Binder substitutions against a putative pre-16S rRNA nuclease

The target is a putative pre-16S rRNA nuclease from Chloroflexota.

Target sequence: MRELAIADTGRLLGVDYGDARIGLAISDPTGTIATPIEAIKAAGLADAENISKIATEIEARGIVVGLPLSLDGSQGLAARKVNAFCARLRKTTDLQVIAWDERMTTVAAHSLLRAAGKSPSKARGKERGKIDSASAAIILDSYMQSISNKH

Starting binder sequence: MTRAERRRLRRSRRRFRRKVEVILEGLAAGEVSPEQAYYNIMIAFRRFGKDVYGNGLPFLPPLERPPSEIGRYTVDELVAELDRRVERHQ

Modelled complex:
């Protein structure tokens, strides 16, 4: 019997895993709206524990990590790094960890930032942290829409 | 426009309306900042474009009001802006 990947209700944590920074987004408790929150600096092997602690703090029911496939669906170096991160994360938390196809997210994230009057190359401090999380919010929104379409 | 296309557009428009209602309620309750609400609304525009047309980018031009003033929109005004973007896309 195939279970739903993540619970129907409760908060979700969205993650855009990167070499330098990790973008973050949080859902509302009903899983309808994905909201970007401040990104964190990547810290290598400690990333899985750091993300697990955040998921616990928000009482998340699951974690959705963007999987950066190439446009043809193949996995390159970035996707392999994300898969390795997901494997470490699954060892660190009992929460379900979903790797979610994020093709085409980067262009949309840049368009979103331009609409808000932001430039990734000019952003600093807390503003840069929120800019870094636009992709995580798009990833999480895509996942939430996919599970809502099953109704 | 076919019957299937009209149904998809109507369904996606209802979903958009519900999302912006939730977003503006959260803003009014102090649960999200104006900047967060702006991003949430723009993501809803993108989602609509992607669901109906396979491409969210035409629905991402900025709103007239800046993020700091996003709370001055009503739900009906945001739906009207969606309808204008649909008209421009066709």
């Amino acid at each position: 019997m195939r279970e739903l990947a993540i619970a129907d209700t409760g908060r979700l944590l969205g993650v855009d895993y990167g070499d330098a920074r990790i973008g973050l987004a949080i859902s509302d408790p009903t899983g309808t709206i994905a909201t970007p929150i401040e990104a964190i600096k990547a810290a290598g092997l400690a990333d899985a524990e750091n993300i697990s602690k955040i998921a616990t703090e928000i009482e998340a029911r699951g974690i959705v990590v963007g999987l950066p496939l190439s446009l043809d669906g193949s996995q390159g170096l970035a996707a392999r790094k994300v898969n390795a991160f997901c494997a470490r994360l699954r060892k660190t938390t009992d929460l379900q960890v979903i790797a979610w196809d994020e093709r085409m997210t980067t262009v949309a994230a840049h368009s979103l930032l331009r609409a808000a009057g932001k430039s990734p190359s000019k952003a600093r401090g807390k503003e840069r942290g929120k800019i870094d999380s636009a992709s995580a919010a798009i990833i999480l929104d895509s996942y939430m829409q996919s599970i809502s379409n099953k109704h | 426009m076919t019957r299937a296309e009209r149904r998809r557009l109507r369904r996606s428009r209802r979903r958009f309306r519900r999302k912006v209602e939730v977003i503006l309620e959260g803003l009014a309750a102090g649960e999200v900042s104006p900047e967060q609400a702006y991003y949430n609304i723009m993501i809803a525009f993108r989602r609509f474009g992607k669901d109906v047309y396979g491409n969210g980018l035409p629905f991402l031009p900025p709103l007239e009001r800046p993020p700091s003033e996003i709370g001055r929109y009503t739900v009906d005004e945001l739906v009207a802006e969606l309808d204008r973007r649909v008209e421009r896309h066709q």

All structures and binding effects described here are inferred by computation, not observed in experiments.

1. Problem: Leu57, in a binder loop, rests against the target's Val107 and Ala108. Would the binder be predicted to bind better or worse after p.Leu57Gly? Solution: Worse, apparently. No reliable bound arrangement emerges, but glycine presumably gives up a hydrophobic contact and loosens the loop. The starting design remains the baseline.

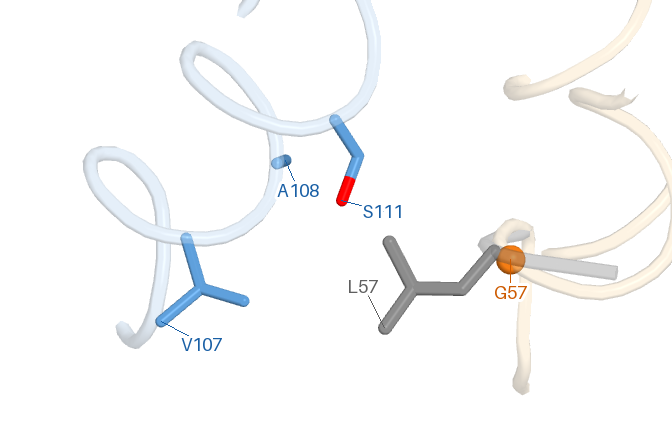
The p.Leu57Gly site, with the old residue in gray, the new in orange, and target Val107, Ala108 and Ser111 in blue. Only one of the repeated predictions is pictured each time, with dashes for its possible hydrogen bonds; some don't hold up in repeat predictions, and the text doesn't count them.

2. Problem: Gln36, in binder helix 2, touches target Thr35 and hydrogen-bonds to the backbone of target Pro36. Is p.Gln36Ile expected to increase affinity? Solution: No; a large decrease is expected, and Gln36 stays. The binder cannot be placed with confidence. An isoleucine side chain cannot form that hydrogen bond, which may explain the loss.

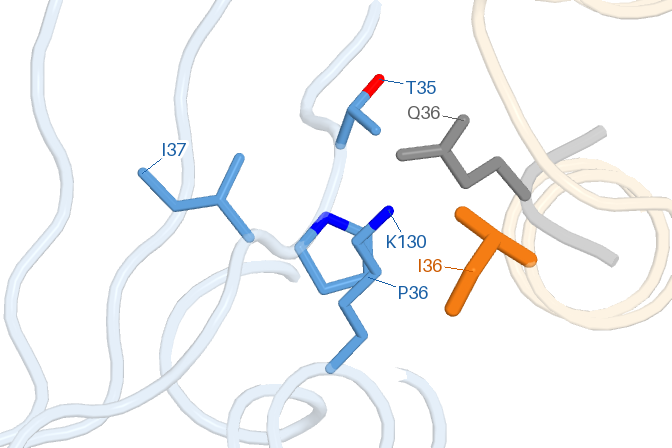
The p.Gln36Ile substitution with target Thr35, Pro36, Ile37 and Lys130.

3. Problem: Lys19, in binder helix 1, lies against target Ile33, forms a salt bridge with target Asp141 and hydrogen-bonds to target Gln145. Will p.Lys19Arg let the modelled binder engage more strongly? Solution: No, far less strongly in the prediction, so Lys19 stays. The bound geometry is uncertain. Arginine keeps the positive charge, so its broader tip may be what fits poorly.

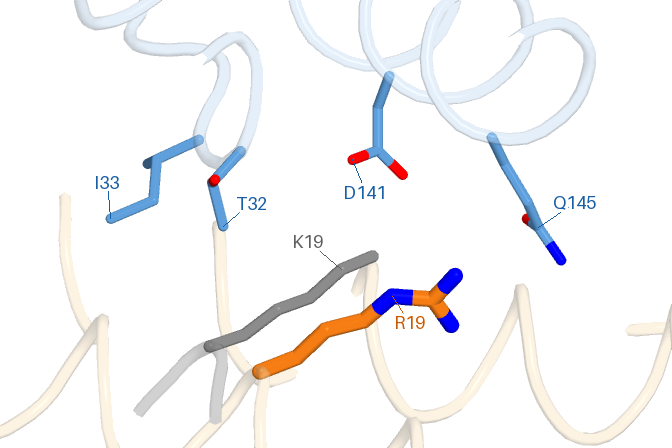
The p.Lys19Arg substitution with target Thr32, Ile33, Asp141 and Gln145.

4. Problem: Tyr39, in binder helix 2, contacts the target's Pro36, Leu112, Leu113 and Ala116. What is p.Tyr39Ile likely to do to predicted binding? Solution: Likely enhance it greatly, and this design becomes the baseline. Ile39 keeps only Pro36 and Leu112. Binder Met42 gains target Ala115, while binder Arg46 loses target Ile138 and binder Arg47 loses its hydrogen bond to target Ser142. A compact aliphatic group may seat better on this hydrophobic patch than a long aromatic one.

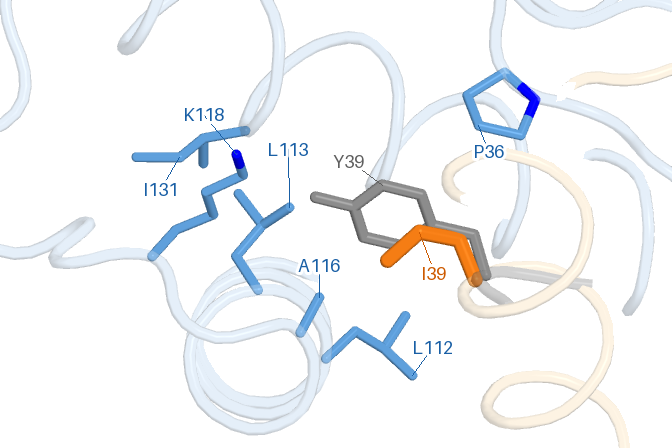
The p.Tyr39Ile substitution with target Pro36, Leu112, Leu113 and Ala116.

5. Problem: Arg15, in binder helix 1, hydrogen-bonds to target Asn149, and Pro62, in a binder loop, touches target Ala115. If p.Arg15Tyr/p.Pro62Ile were made, would predicted binding suffer? Solution: Yes, badly, and neither is kept. Tyr15 only grazes target Gln145, Ser148 and Asn149, and Ile62 finds no lasting partner. Binder Ile43 gains target Ile138, but other contacts go, including binder Glu35's salt bridge to target Lys118. Either substitution could be responsible.

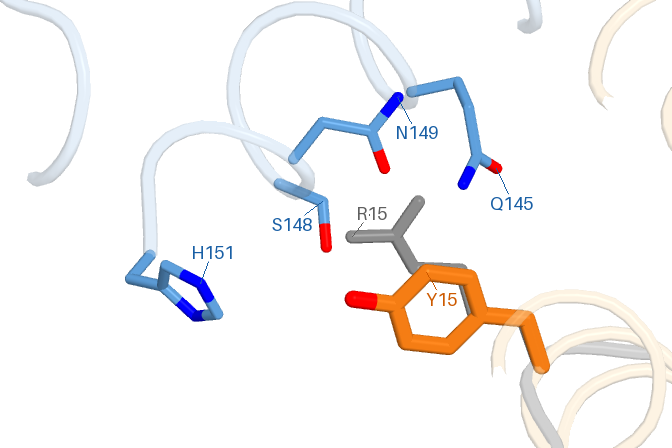
The p.Arg15Tyr substitution with target Gln145, Ser148, Asn149 and His151.

6. Problem: Ile43, in binder helix 2, meets target Leu112, Ala137 and Asp141, while binder loop residue Leu60 meets target Ser111 and Leu112. Would predicted binding be better or worse after p.Ile43Val/p.Leu60Phe? Solution: Much worse, so the baseline stands. Val43 reaches only Asp141, while Phe60 adds target Ala108. Lost hydrophobic packing at position 43 is a plausible cause, though crowding by the new ring cannot be excluded.

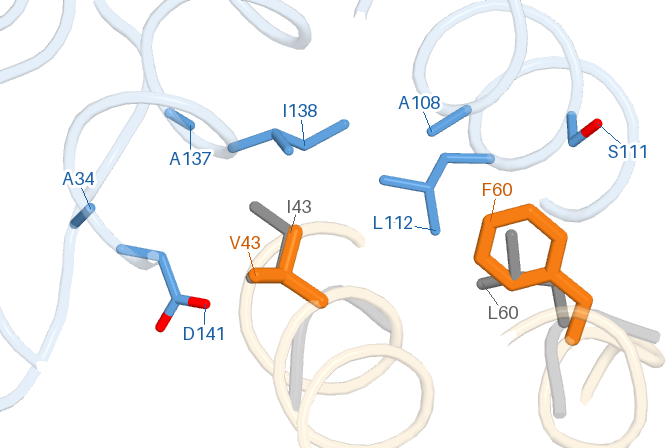
The p.Ile43Val/p.Leu60Phe design with target Ala108, Ser111, Leu112, Ala137 and Asp141.

7. Problem: In binder helix 2, Ile39 touches target Pro36 and Leu112. Its neighbour Asn40 touches target Ile33 and Thr35, hydrogen-bonding to the latter. Is p.Ile39Tyr/p.Asn40Arg expected to increase affinity? Solution: No; a large decrease is expected, and both are dropped. The modelled complex is unreliable. Design 4 already shows that tyrosine is disfavored at position 39, so arginine's share is unknown.

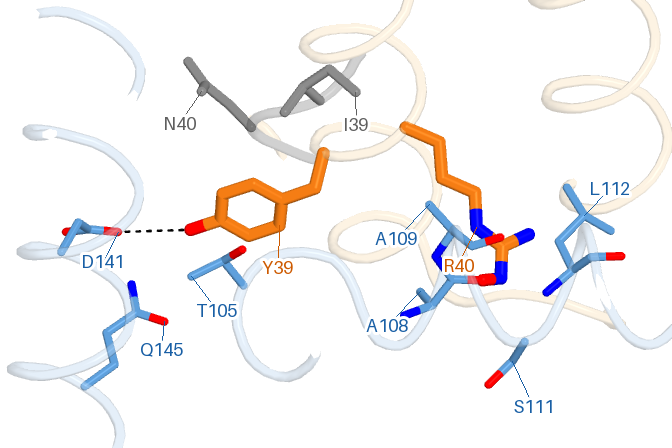
The p.Ile39Tyr/p.Asn40Arg design with target Ala108, Ser111, Leu112 and Asp141.

8. Problem: Binder Ile39 sits against target Pro36 and Leu112, whereas binder Tyr53, also in helix 2, has no persistent target contact. Will p.Ile39Asn/p.Tyr53Asn let the modelled binder engage more strongly? Solution: No, far less strongly by prediction, leaving the baseline unchanged. No dependable docking results. A polar amide probably suits the hydrophobic patch poorly, and asparagine at either position might destabilize the helix.

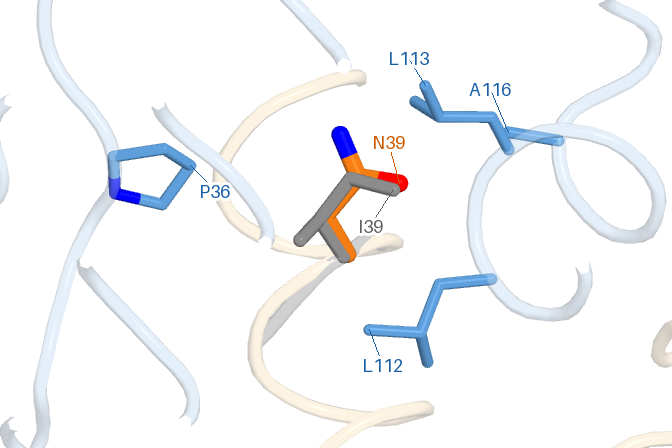
The p.Ile39Asn substitution, laid onto the baseline's pose, with target Pro36, Leu112, Leu113 and Ala116.

9. Problem: Arg47, in binder helix 2, forms a salt bridge with target Asp141 and leans on target Gln145. What is p.Arg47Tyr likely to do to computed binding? Solution: Likely diminish it sharply, so Arg47 stays. Tyrosine's contacts cannot be assigned reliably, but a neutral ring cannot pair with aspartate's charge, which suggests that the salt bridge matters.

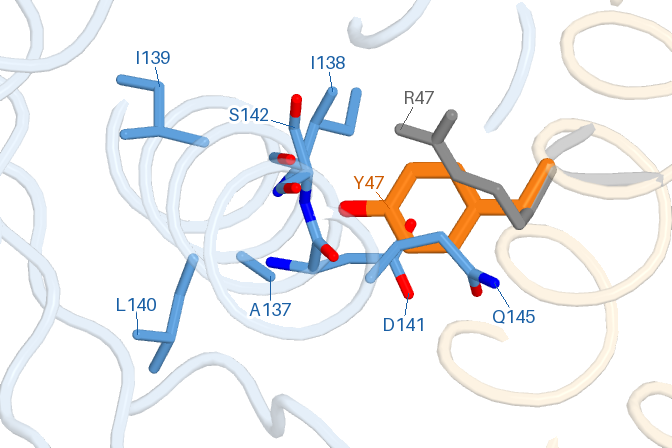
The p.Arg47Tyr substitution, laid onto the baseline's pose, with target Ile138, Asp141, Ser142 and Gln145.

10. Problem: Binder Arg15 still hydrogen-bonds to target Asn149, and binder Pro62 still touches target Ala115. If p.Arg15Lys/p.Pro62Trp were made, would predicted binding suffer? Solution: Yes, it would, and the baseline holds. Lys15 merely brushes target Gln145. Trp62 keeps Ala115, but binder Tyr38 and Met42 stop packing there, and binder Lys19 loses its hydrogen bond to Gln145. Lysine may lack arginine's reach, or tryptophan may displace its neighbours.

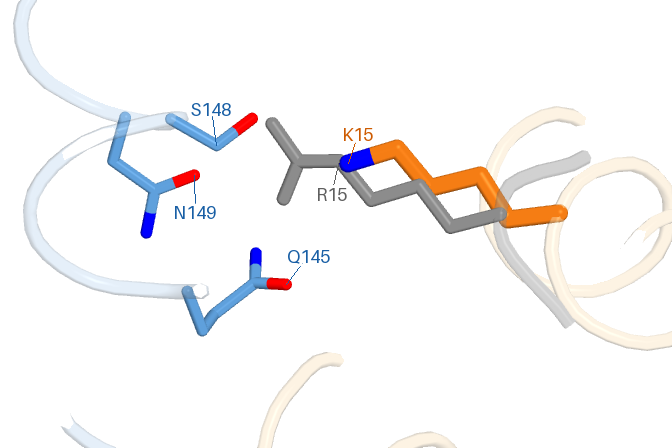
The p.Arg15Lys substitution with target Gln145, Ser148 and Asn149.

11. Problem: Ile23, in binder helix 1, nestles against target Ile33. Would the binder be expected to bind better or worse after p.Ile23Trp? Solution: Much worse, according to the prediction, and Ile23 stays. The binder finds no convincing placement. The large indole ring is probably too bulky for the space beside Ile33.

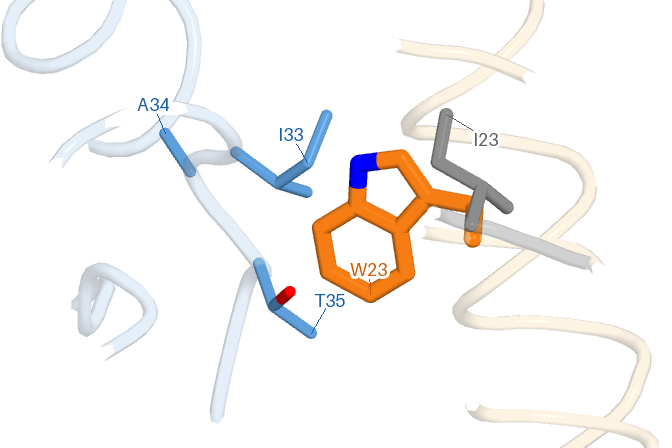
The p.Ile23Trp substitution, laid onto the baseline's pose, with target Ile33, Ala34 and Thr35.

12. Problem: Asn40, in binder helix 2, contacts target Ile33 and Thr35 and hydrogen-bonds to that threonine. Is p.Asn40Ala expected to increase affinity? Solution: Yes, an increase is expected, and Ala40 joins the baseline. It only skims target Ala34 and Thr35. Binder Val22 gains target Thr32 and binder Ile43 gains target Ile138, while binder Met42 and Leu57 lose target Ala115 and Val107, respectively. A small, helix-favoring residue may let the surfaces settle together, outweighing the lost hydrogen bond.

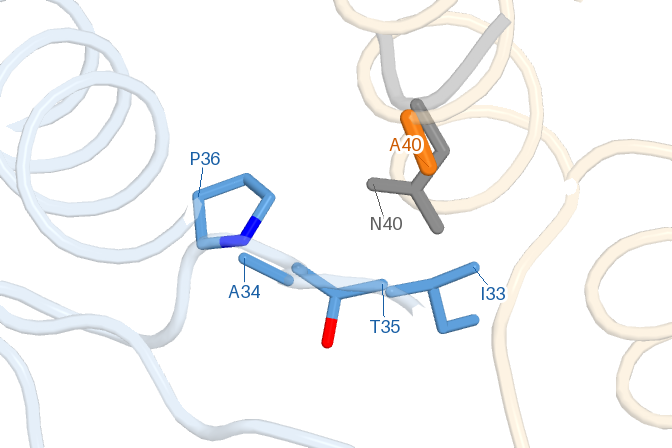
The p.Asn40Ala substitution with target Ile33, Ala34, Thr35 and Pro36.

13. Problem: Binder Ile23 lies against target Ile33. Will p.Ile23Leu let the modelled binder engage more strongly? Solution: No, about as strongly in the prediction, so the baseline keeps isoleucine. Leu23 touches the same target residue. Equal size and similar hydrophobicity seem to matter more here than where the side chain branches.

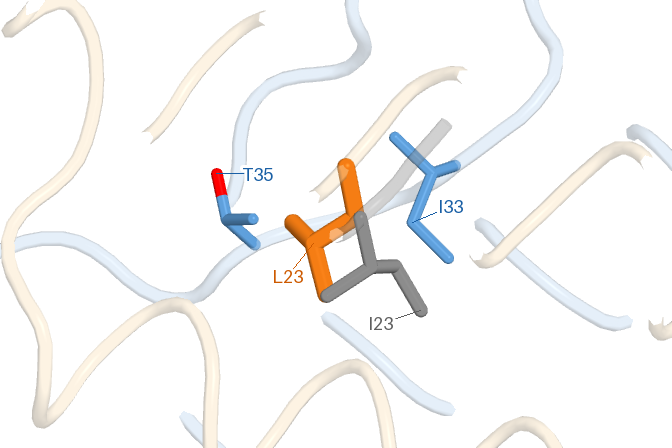
The p.Ile23Leu substitution with target Ile33 and Thr35.

14. Problem: Binder Ile39 contacts target Pro36 and Leu112. What is p.Ile39Val likely to do to predicted binding? Solution: Likely nothing much, and Ile39 stays. Val39 keeps Pro36 but not Leu112, and binder Val22 loses target Thr32. A compact, branched hydrophobic side chain apparently suffices, even with a shorter reach.

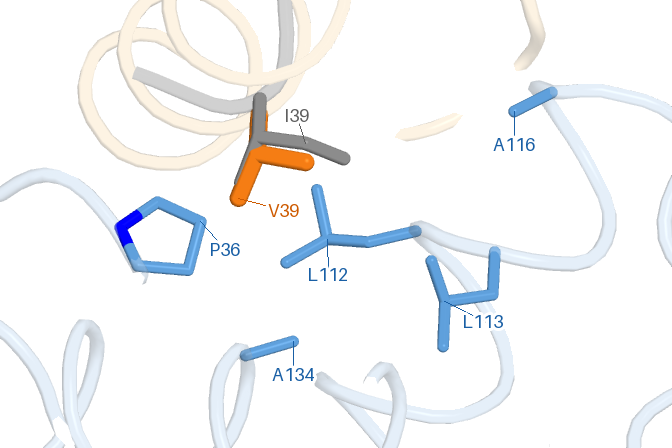
The p.Ile39Val substitution with target Pro36, Leu112, Leu113 and Ala116.

15. Problem: Val32, in a binder loop, scarcely reaches target Thr35, and Arg46, in binder helix 2, rests on target Ala108. If p.Val32Ile/p.Arg46Tyr were made, would predicted binding suffer? Solution: No, it would actually improve, and both enter the baseline. Ile32 now sits against Thr35, and Tyr46 keeps Ala108. Binder Arg47 gains a hydrogen bond to the backbone of target Ile138 and packing against target Asp141 and Ser142. Isoleucine's extra reach or a ring facing nonpolar surface may help, but their shares cannot be separated.

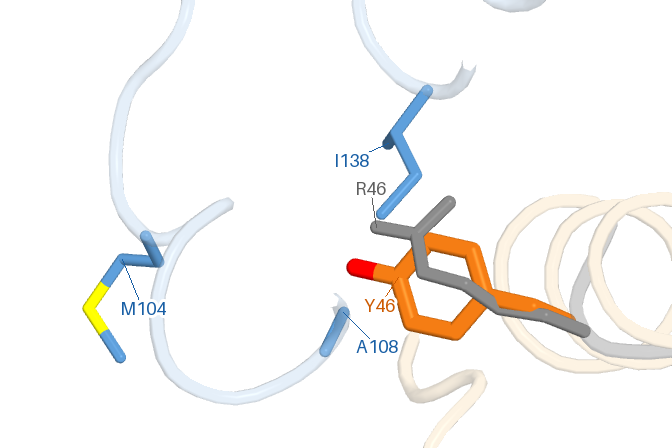
The p.Arg46Tyr substitution with target Met104, Ala108 and Ile138.

16. Problem: Binder Ile23 again has target Ile33 as its partner. Would predicted binding be better or worse after p.Ile23Val? Solution: Neither, it should be similar, and the baseline is unchanged. Val23 still reaches Ile33, although binder Asp51 no longer packs against target Gln145. The position appears to accept modest aliphatic side chains interchangeably.

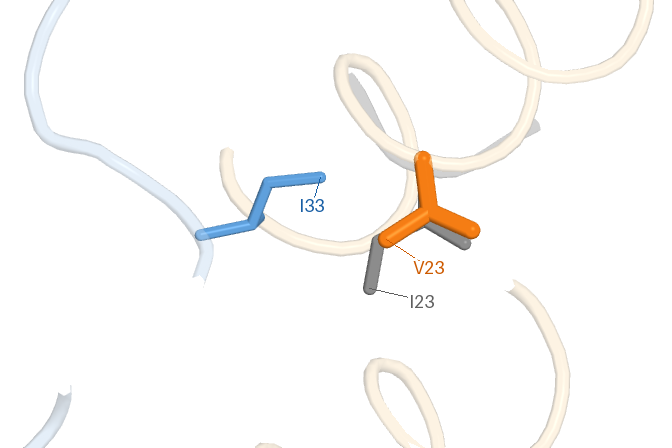
The p.Ile23Val substitution with target Ile33.

17. Problem: In binder helix 2, Tyr38 covers target Ala115 and Ala116 and hydrogen-bonds to the Ala115 backbone. Binder Ile43 meets target Leu112, Ala137, Ile138 and Asp141. Is p.Tyr38Ile/p.Ile43Trp expected to increase affinity? Solution: No; a decrease is expected, and neither is kept. Ile38 retains only Ala116. Trp43 trades Ala137 for target Ala108 and hydrogen-bonds to Asp141, but binder Met42 loses Leu112, and binder Arg47 loses its Ile138 hydrogen bond and Asp141 packing. The cost may come from removing tyrosine's contacts, from tryptophan crowding its neighbours, or from both.

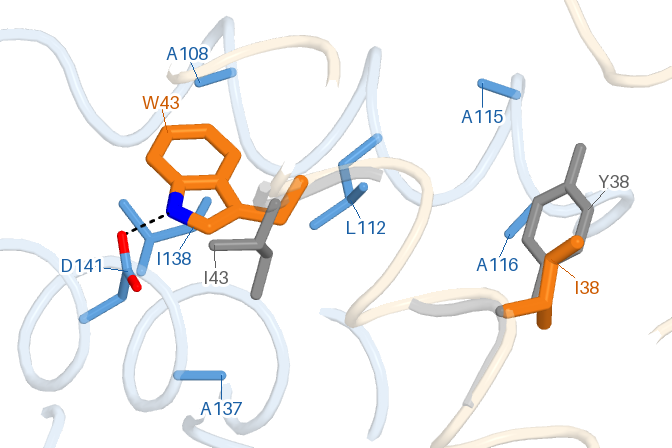
The p.Tyr38Ile/p.Ile43Trp design with target Leu112, Ala115, Ala116, Ile138 and Asp141.

The best overall is design 15, which carries p.Val32Ile/p.Tyr39Ile/p.Asn40Ala/p.Arg46Tyr and is predicted to bind far better than the start, with a confidently modelled interface.

Final binder sequence: MTRAERRRLRRSRRRFRRKVEVILEGLAAGEISPEQAYIAIMIAFYRFGKDVYGNGLPFLPPLERPPSEIGRYTVDELVAELDRRVERHQ

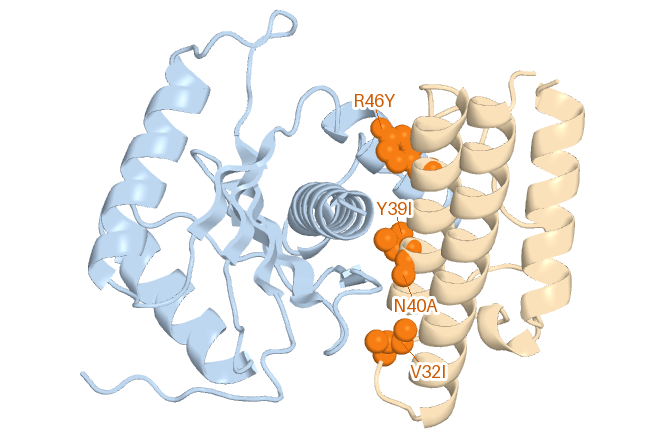
The whole final complex, with the target pale blue, the binder pale orange and side chains that differ from the start as orange spheres.

What, then, does this target want? Along binder helix 2, the predictions favor compact nonpolar side chains: isoleucine or valine at 39, facing target Pro36, and alanine at 40, beside target Thr35. They also favor isoleucine, leucine or valine at binder position 23, against target Ile33, and leucine at binder position 57, against target Val107 and Ala108. Among polar contacts, they favor keeping binder Lys19 and Arg47 paired with target Asp141, and binder Gln36 bonded to the backbone of target Pro36.

The evidence is less direct for binder positions changed only in pairs. There the favored designs have hydrophobic Ile32, Ile43, Leu60 and Pro62, aromatic Tyr46, and hydrogen-bonding Arg15 and Tyr38.

In the binder, the predictions argue against tryptophan at 23, tyrosine at 39 or 47, isoleucine at 36, glycine at 57, and even the charge-preserving arginine at 19. Overall, they favor side chains that fit their site over larger ones that simply touch more of the target.